# A nanobody interface with a putative licABCH operon regulator

The target was a putative licABCH operon regulator from Peptostreptococcaceae: MDTGYVYEDVNVKDFFDRNLYFTDLNCKSKEEVLDFMSDALLKKDIIDEEMKKSYFEREKIATTEIGNMVSMPHGSKGNIKENKIVVGILKEPIDWEYGKVRLVIMLALNNEKILDYEQVFSNIYNKLDTTSKVVNICENKSYEKFIKLF

The starting binder was a nanobody (VHH): QVQLVESGGSLVQPGGSLRLSCAASGRTPPNATIGWFRQAPGKEREFVAAIGIFFLTTNYADSAKGRFTLSRDNTKNTVYLQMNSLKPDDTAVYYCAARILYVSGGTKTYIVYWGQGTQVTVSS

Structure prediction before any mutation:
């Protein structure tokens, strides 16, 4: 009989950060987006170089597009010091793998605690499940309005 | 709405191999986990293996570890269960299932879609 540990629901809002919320990004490729947004995490010592490289490696395995012009890049290895989500709104939609993307939600989810990654993803995904919701986010460009969705 | 169609079940000898397929029609949302369950006559349905669509995380029941391998072909929207070293105890109807998690206001809701099942029989 091993209960192990206590699972808690996570408040996704706590993972966003005004200083990791970017608008009008002038990236022309998904590689430029991955580079810019992961560098924002690296500059704050939230991730290491191995984690940064893993965003690119993970994207090659399968697209992180979730529809409605959104992608949700995530890494596959390396160190993450705390749970953070980077938000990037592109000035113009760009080609990703199968469609255009304008809103990028990059995940840096630390597994030092028991984190329900499925719950985090599903919470965000459900807020972005129509193109009109995503367009409103991209046009408002307001961090305050964005985090109130969560 | 997700519809799941299993295929590949048949009669095999002990020690043999079999590959099951689960083809999803319609849109499989990225917040889905697709997996295999099985039910032998007179027993409760039990978990075999699953893969999360977005994070690509695989999980196996103890009875499947080392013998069964889950894989996914994104281009065909199909999940495969490769079963090796089959034993008579593996005889069951194998069901594909898709579990979709919704979270609103901290509350979790699951919707599960089941396939019709495919019979696997391991017998001399």
């Amino acid at each position: 009989m091993d209960t192990g540990y206590v699972y808690e629901d996570v408040n996704v809002k706590d993972f966003f950060d005004r200083n990791l919320y970017f608008t009008d990004l002038n990236c022309k490729s998904k590689e430029e987006v991955l580079d810019f947004m992961s560098d924002a995490l690296l500059k704050k010592d939230i991730i290491d170089e191995e984690m940064k490289k893993s965003y690119f490696e993970r994207e090659k395995i399968a697209t992180t597009e979730i529809g409605n012009m959104v992608s949700m890049p995530h890494g596959s290895k390396g160190n993450i010091k705390e749970n953070k989500i980077v938000v990037g709104i592109l000035k113009e939609p760009i080609d990703w793998e199968y469609g255009k993307v304008r809103l990028v939600i990059m995940l840096a989810l630390n597994n030092e605690k028991i984190l329900d990654y499925e719950q985090v993803f599903s919470n965000i995904y459900n807020k972005l499940d129509t193109t009109s919701k995503v367009v409103n986010i991209c046009e408002n460009k307001s961090y305050e309005k964005f985090i109130k969705l969560f | 709405q997700v519809q799941l169609v299993e295929s590949g079940g048949s009669l095999v000898q002990p020690g043999g191999s079999l590959r099951l397929s689960c083809a999803a029609s319609g849109r499989t949302p990225p917040n889905a986990t697709i997996g295999w369950f099985r039910q032998a006559p007179g027993k409760e349905r039990e978990f075999v293996a699953a893969i999360g669509i977005f994070f690509l995380t695989t999980n196996y029941a103890d009875s499947a570890k080392g013998r069964f391998t889950l894989s996914r072909d994104n281009t065909k929207n199909t999940v495969y269960l490769q079963m090796n070293s089959l034993k008579p105890d593996d005889t069951a109807v194998y069901y594909c299932a898709a579990r979709i998690l919704y979270v609103s206001g901290g509350t979790k809701t699951y919707i599960v879609y089941w396939g019709q099942g495919t019979q696997v029989t391991v017998s001399s």

The site combined target loop residues Thr64, Ile66, Met72 and His74 with a helical surface running from Tyr117 to Asn126. The binder's CDR2 lay against the loops and Phe121, while CDR1 and CDR3 met the helical surface. Numbering is sequential along each chain and follows no antibody scheme. All structures and outcomes described here were computed, and none was measured.

## The CDR2 contact surface

The first mutant, F54L/F55L, replaced adjacent CDR2 aromatics. Phe54 had touched target Thr64, Ile66, Met72, His74 and Phe121, and Phe55 had touched target His74, Leu107, Tyr117 and Phe121. The edits made little difference to predicted binding, so the starting design remained the baseline. The leucines lost Met72 and Leu107, but in a shifted pose probably preserved enough hydrophobic packing.

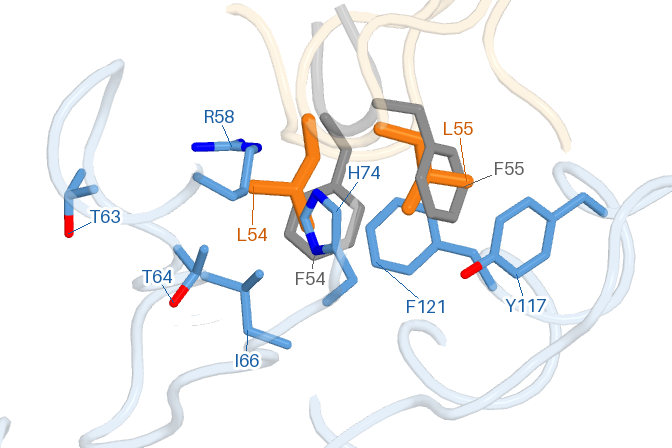
F54L/F55L beside target Ile66, His74 and Phe121, with old side chains gray, new ones orange and target residues blue. Dashes in these pictures mark polar contacts in a single prediction; the text counts only contacts that most of the models share.

F55L/L56E also changed Leu56, which had rested against target Arg58. Set against the baseline, its modelled binding was about equal. The pose moved, Leu55 added target Glu118 to its contacts, and Glu56 only grazed that residue, forming no salt bridge with Arg58.

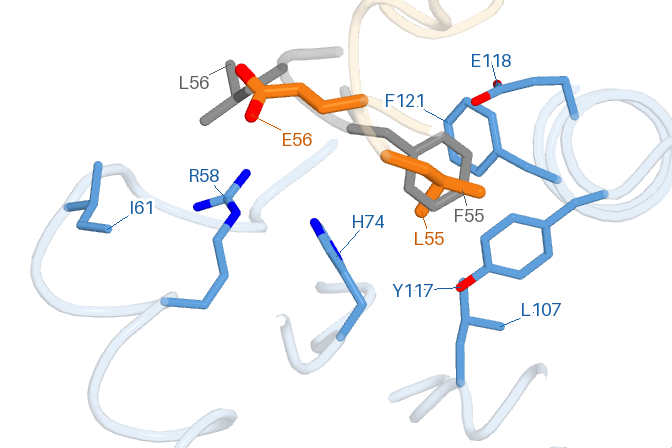
F55L/L56E near target Arg58, His74 and Glu118.

F54E/G106L put a charge among the neighbors of Phe54 and enlarged CDR3 Gly106, which had brushed target Asp9. The predicted interaction suffered greatly, and no reliable pose emerged. Burying a carboxylate among nonpolar side chains was a plausible cause, although neither edit was isolated.

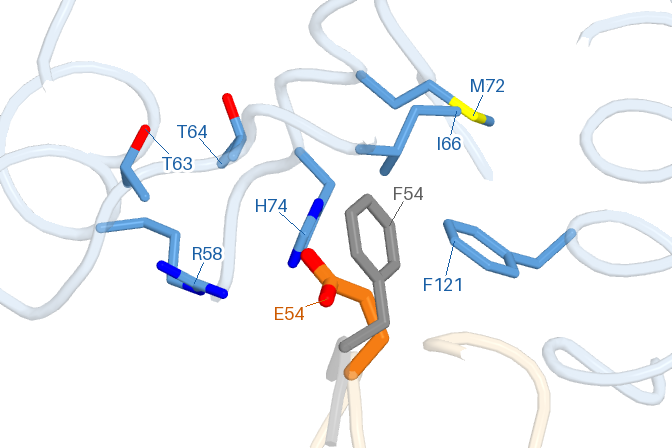
F54E among target Ile66, Met72 and Phe121.

F55M/R99L replaced the ring touching target Leu107 and removed the salt bridge from CDR3 Arg99 to target Glu118. Given these edits, the mutant was expected to bind about as well as the baseline. Flexible Met55 retained the ring's partners, whereas Leu99 scarcely reached target Tyr7. Contacts gained as the pose shifted, including binder Lys108 with target Asp9, may have compensated.

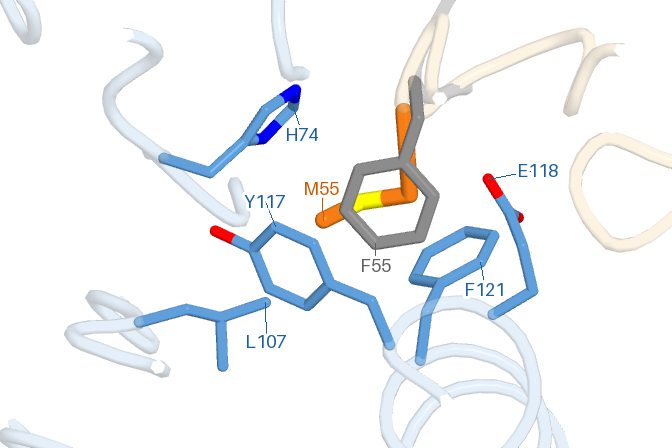
F55M beside target His74, Leu107 and Tyr117.

F54I/L101N altered Phe54 together with CDR3 Leu101, which had lain against target Glu118 and Ser122. The binder bearing them underperformed the baseline in predicted binding. Ile54 lost packing against target Thr64, Met72 and His74, and Asn101 lacked the leucine's backbone hydrogen bond to Ser122. Loosening at either position could have been responsible.

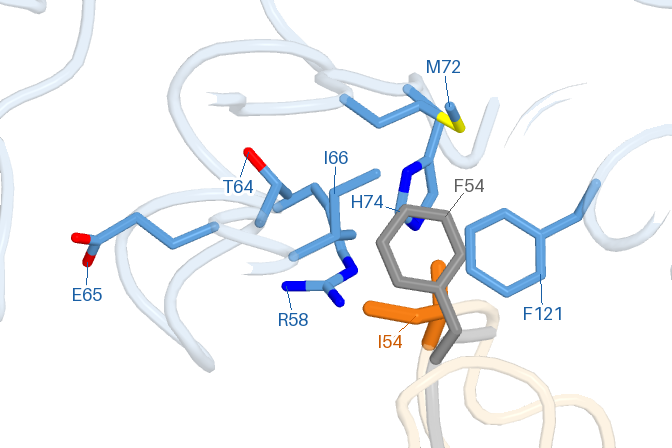
F54I near target Ile66, Met72 and Phe121.

F54Y/R99Y added a hydroxyl to the ring beside target Met72 and again removed the bridge to Glu118. These edits weakened predicted binding. Tyr54 hydrogen-bonded to target His74 and the Met72 backbone but left Thr64, while Tyr99 met target Met1. The new bonds perhaps failed to repay the cost of burying a hydroxyl and losing CDR3 contacts.

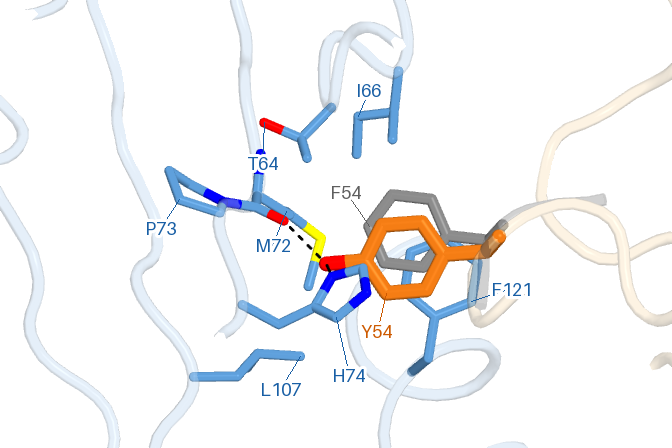
F54Y beside target Thr64, Met72 and His74.

## The helical flank

N31S/K108D changed CDR1 Asn31, which had contacted target Phe121, Ser122 and Tyr125, and CDR3 Lys108, which had paired with target Asp116. Compared with the baseline, computed binding was essentially indistinguishable. Ser31 made little contact, but the binder repositioned and Asp108 hydrogen-bonded to Ser122, suggesting that this flank could rearrange.

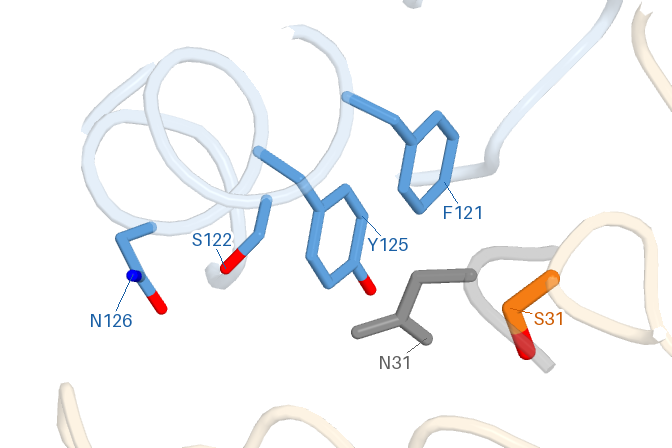
N31S near target Phe121, Ser122 and Tyr125.

L101T/K108R shortened the residue against target Glu118 and Ser122 while retaining the positive charge facing Asp116. The predicted interaction was largely unaffected. Thr101 still touched Ser122, and Arg108 kept the salt bridge and hydrogen-bonded to target Gln119, possibly offsetting the lost leucine contacts.

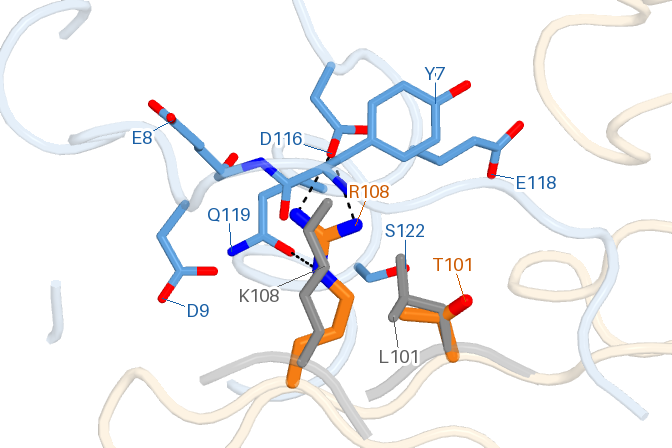
L101T/K108R beside target Asp116, Gln119 and Ser122.

## Contacts across the CDR loops

L56I/I100Y changed the leucine against target Arg58 and a CDR3 residue with no persistent target contact. With these edits, the mutant was expected to surpass the baseline in binding, and it became the new baseline. Ile56 now also reached target Ile61, binder Asn31 hydrogen-bonded to Ser122, and binder Lys108 paired with Asp9. Tyr100 made no lasting contact. Better packing by isoleucine or an indirect effect on CDR3 could have explained the gain.

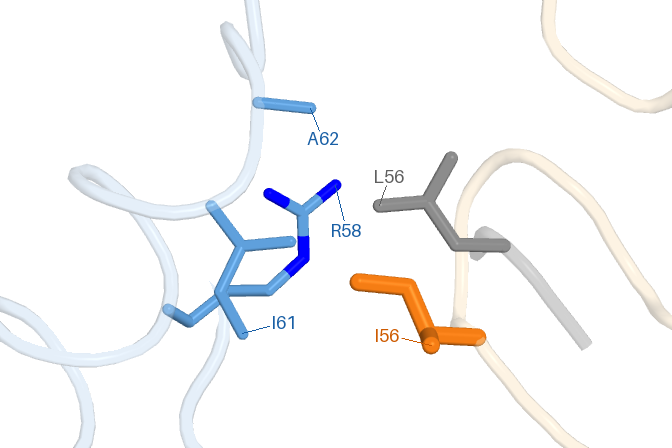
L56I beside target Arg58, Ile61 and Ala62.

On that background, F55L/K108S replaced the ring against target Leu107 and the lysine contacting target Asp9 and Gln119. This binder performed far below the baseline in the predictions and could not be placed with confidence. Since F55L had been tolerated earlier, the loss probably depended on the combination or the new background.

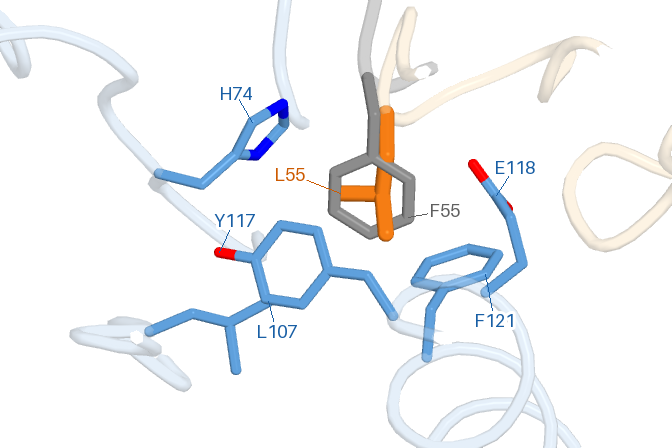
F55L near target Leu107, Tyr117 and Phe121.

F54Y/I56V reintroduced the hydroxyl near target Met72 and trimmed the side chain against target Arg58 and Ile61. The pair made predicted binding much worse, leaving no dependable pose. Both Tyr54 mutants had thus fared poorly, consistent with a preference for phenylalanine, though each carried another edit.

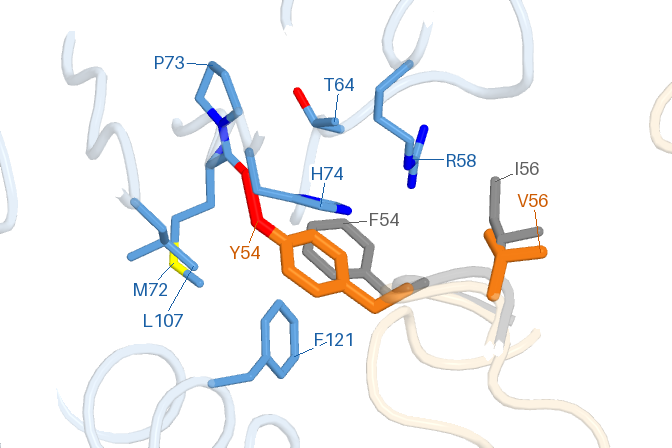
F54Y/I56V among target Arg58, Met72 and His74.

N31P/Y110W changed Asn31, hydrogen-bonded to target Ser122, and CDR3 Tyr110, in marginal contact with target Tyr7. Set beside the baseline, its modelled binding was far inferior, and its placement was uncertain. Proline may have strained CDR1 next to Pro30, or tryptophan may have been too bulky.

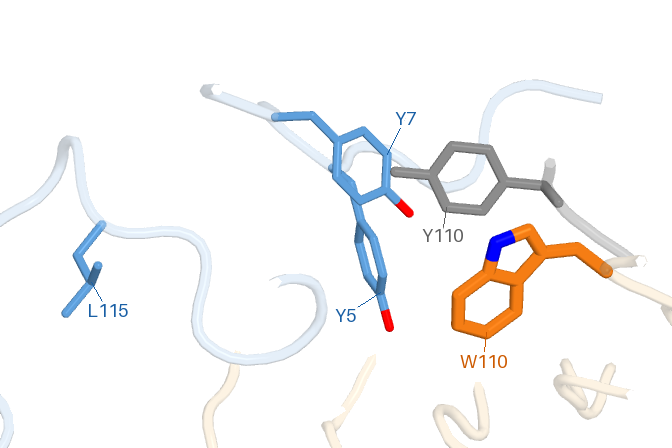
Y110W near target Tyr5, Tyr7 and Leu115.

N31D/F55Y charged the residue bonded to target Ser122 and added a hydroxyl to the ring against target Leu107. The computed interaction suffered severely. No trustworthy pose was available to show why, but desolvating either new polar group near target Phe121 might have been costly.

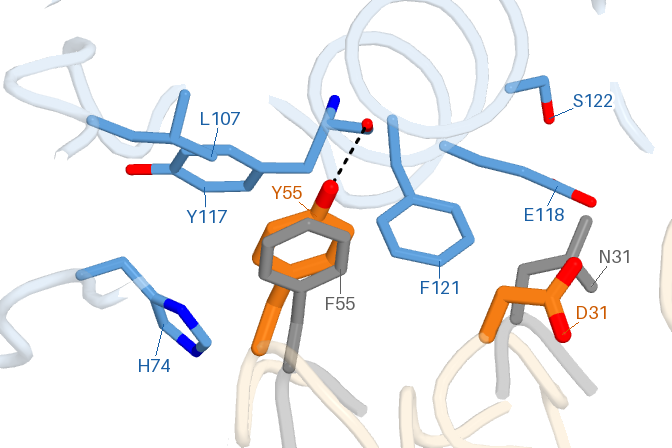
N31D/F55Y beside target Leu107, Phe121 and Ser122.

## The CDR3 edge and the target's N-terminus

T107G/K108S replaced binder Thr107, which had no stable target contact, and Lys108, which had engaged target Asp9 and Gln119. Given this pair, binding was expected to exceed the baseline's, and both edits were carried forward. Gly107 made no regular contact, Ser108 merely skimmed target Val6, and binder Val103 regained target Asn123. These contacts hardly explained the gain. Because K108S had also appeared in a much poorer mutant, context evidently mattered, and glycine may have let the loop relax.

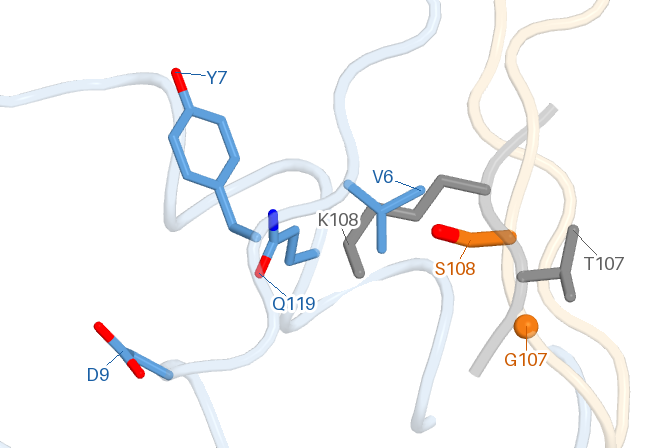
T107G/K108S near target Val6, Asp9 and Gln119.

A32M/T109V altered a CDR1 and a CDR3 residue, neither in sustained contact with the target. The resulting binder outperformed the updated baseline in predicted binding, and the edits were retained. Neither new side chain engaged the target steadily, although framework Trp114 gained target Met1 and binder Asn31 lost its bond to Ser122. The benefit was presumably indirect, perhaps through loop shape.

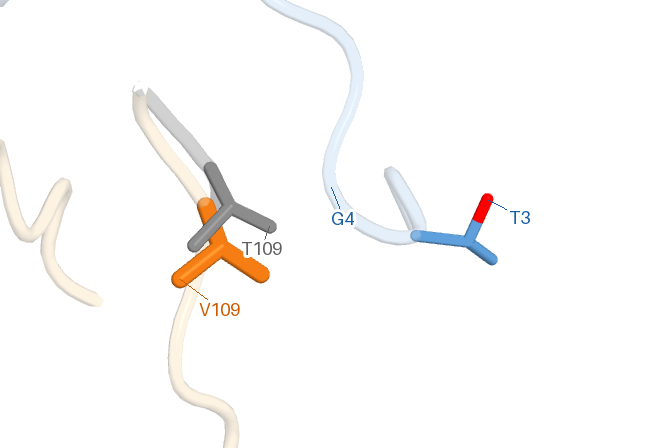
T109V near target Thr3 and Gly4.

## The assembled interface

The best design combined A32M/L56I/I100Y/T107G/K108S/T109V: QVQLVESGGSLVQPGGSLRLSCAASGRTPPNMTIGWFRQAPGKEREFVAAIGIFFITTNYADSAKGRFTLSRDNTKNTVYLQMNSLKPDDTAVYYCAARYLYVSGGGSVYIVYWGQGTQVTVSS

Its predicted binding was far better than the starting design's, although the interface was modelled with only moderate confidence.

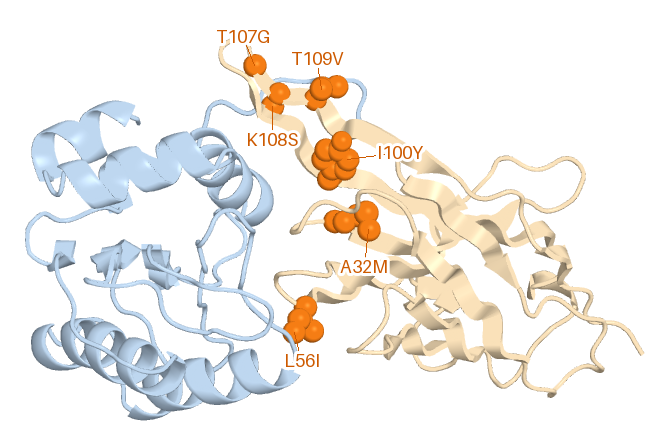
The final complex, with the target pale blue, the binder pale orange and side chains that differ from the start as orange spheres.

The predictions favored a hydrophobic CDR2, with Phe54 against target Ile66, Met72 and His74, Phe55 against Leu107, Tyr117 and Phe121, and Ile56 spanning Arg58 and Ile61. Position 55 accepted methionine or leucine on the starting background, as position 54 did leucine, but without gain. Around this core, binder Pro30 covered target Phe121 and Tyr125, Leu101 lay along Glu118, Gln119 and Ser122, cationic Arg99 paired with Asp2 and Glu118, and Tyr110 hydrogen-bonded to Tyr7 and Glu118.

A salt bridge from binder position 108 appeared dispensable, and every improvement included an edit with no steady target contact. With the caveat that all edits came in pairs, the predictions disfavored glutamate, isoleucine or tyrosine at binder position 54, tyrosine at 55, proline or aspartate at 31, asparagine at 101 and tryptophan at 110. They favored keeping the phenylalanine core nonpolar and intact while adjusting the loops around it.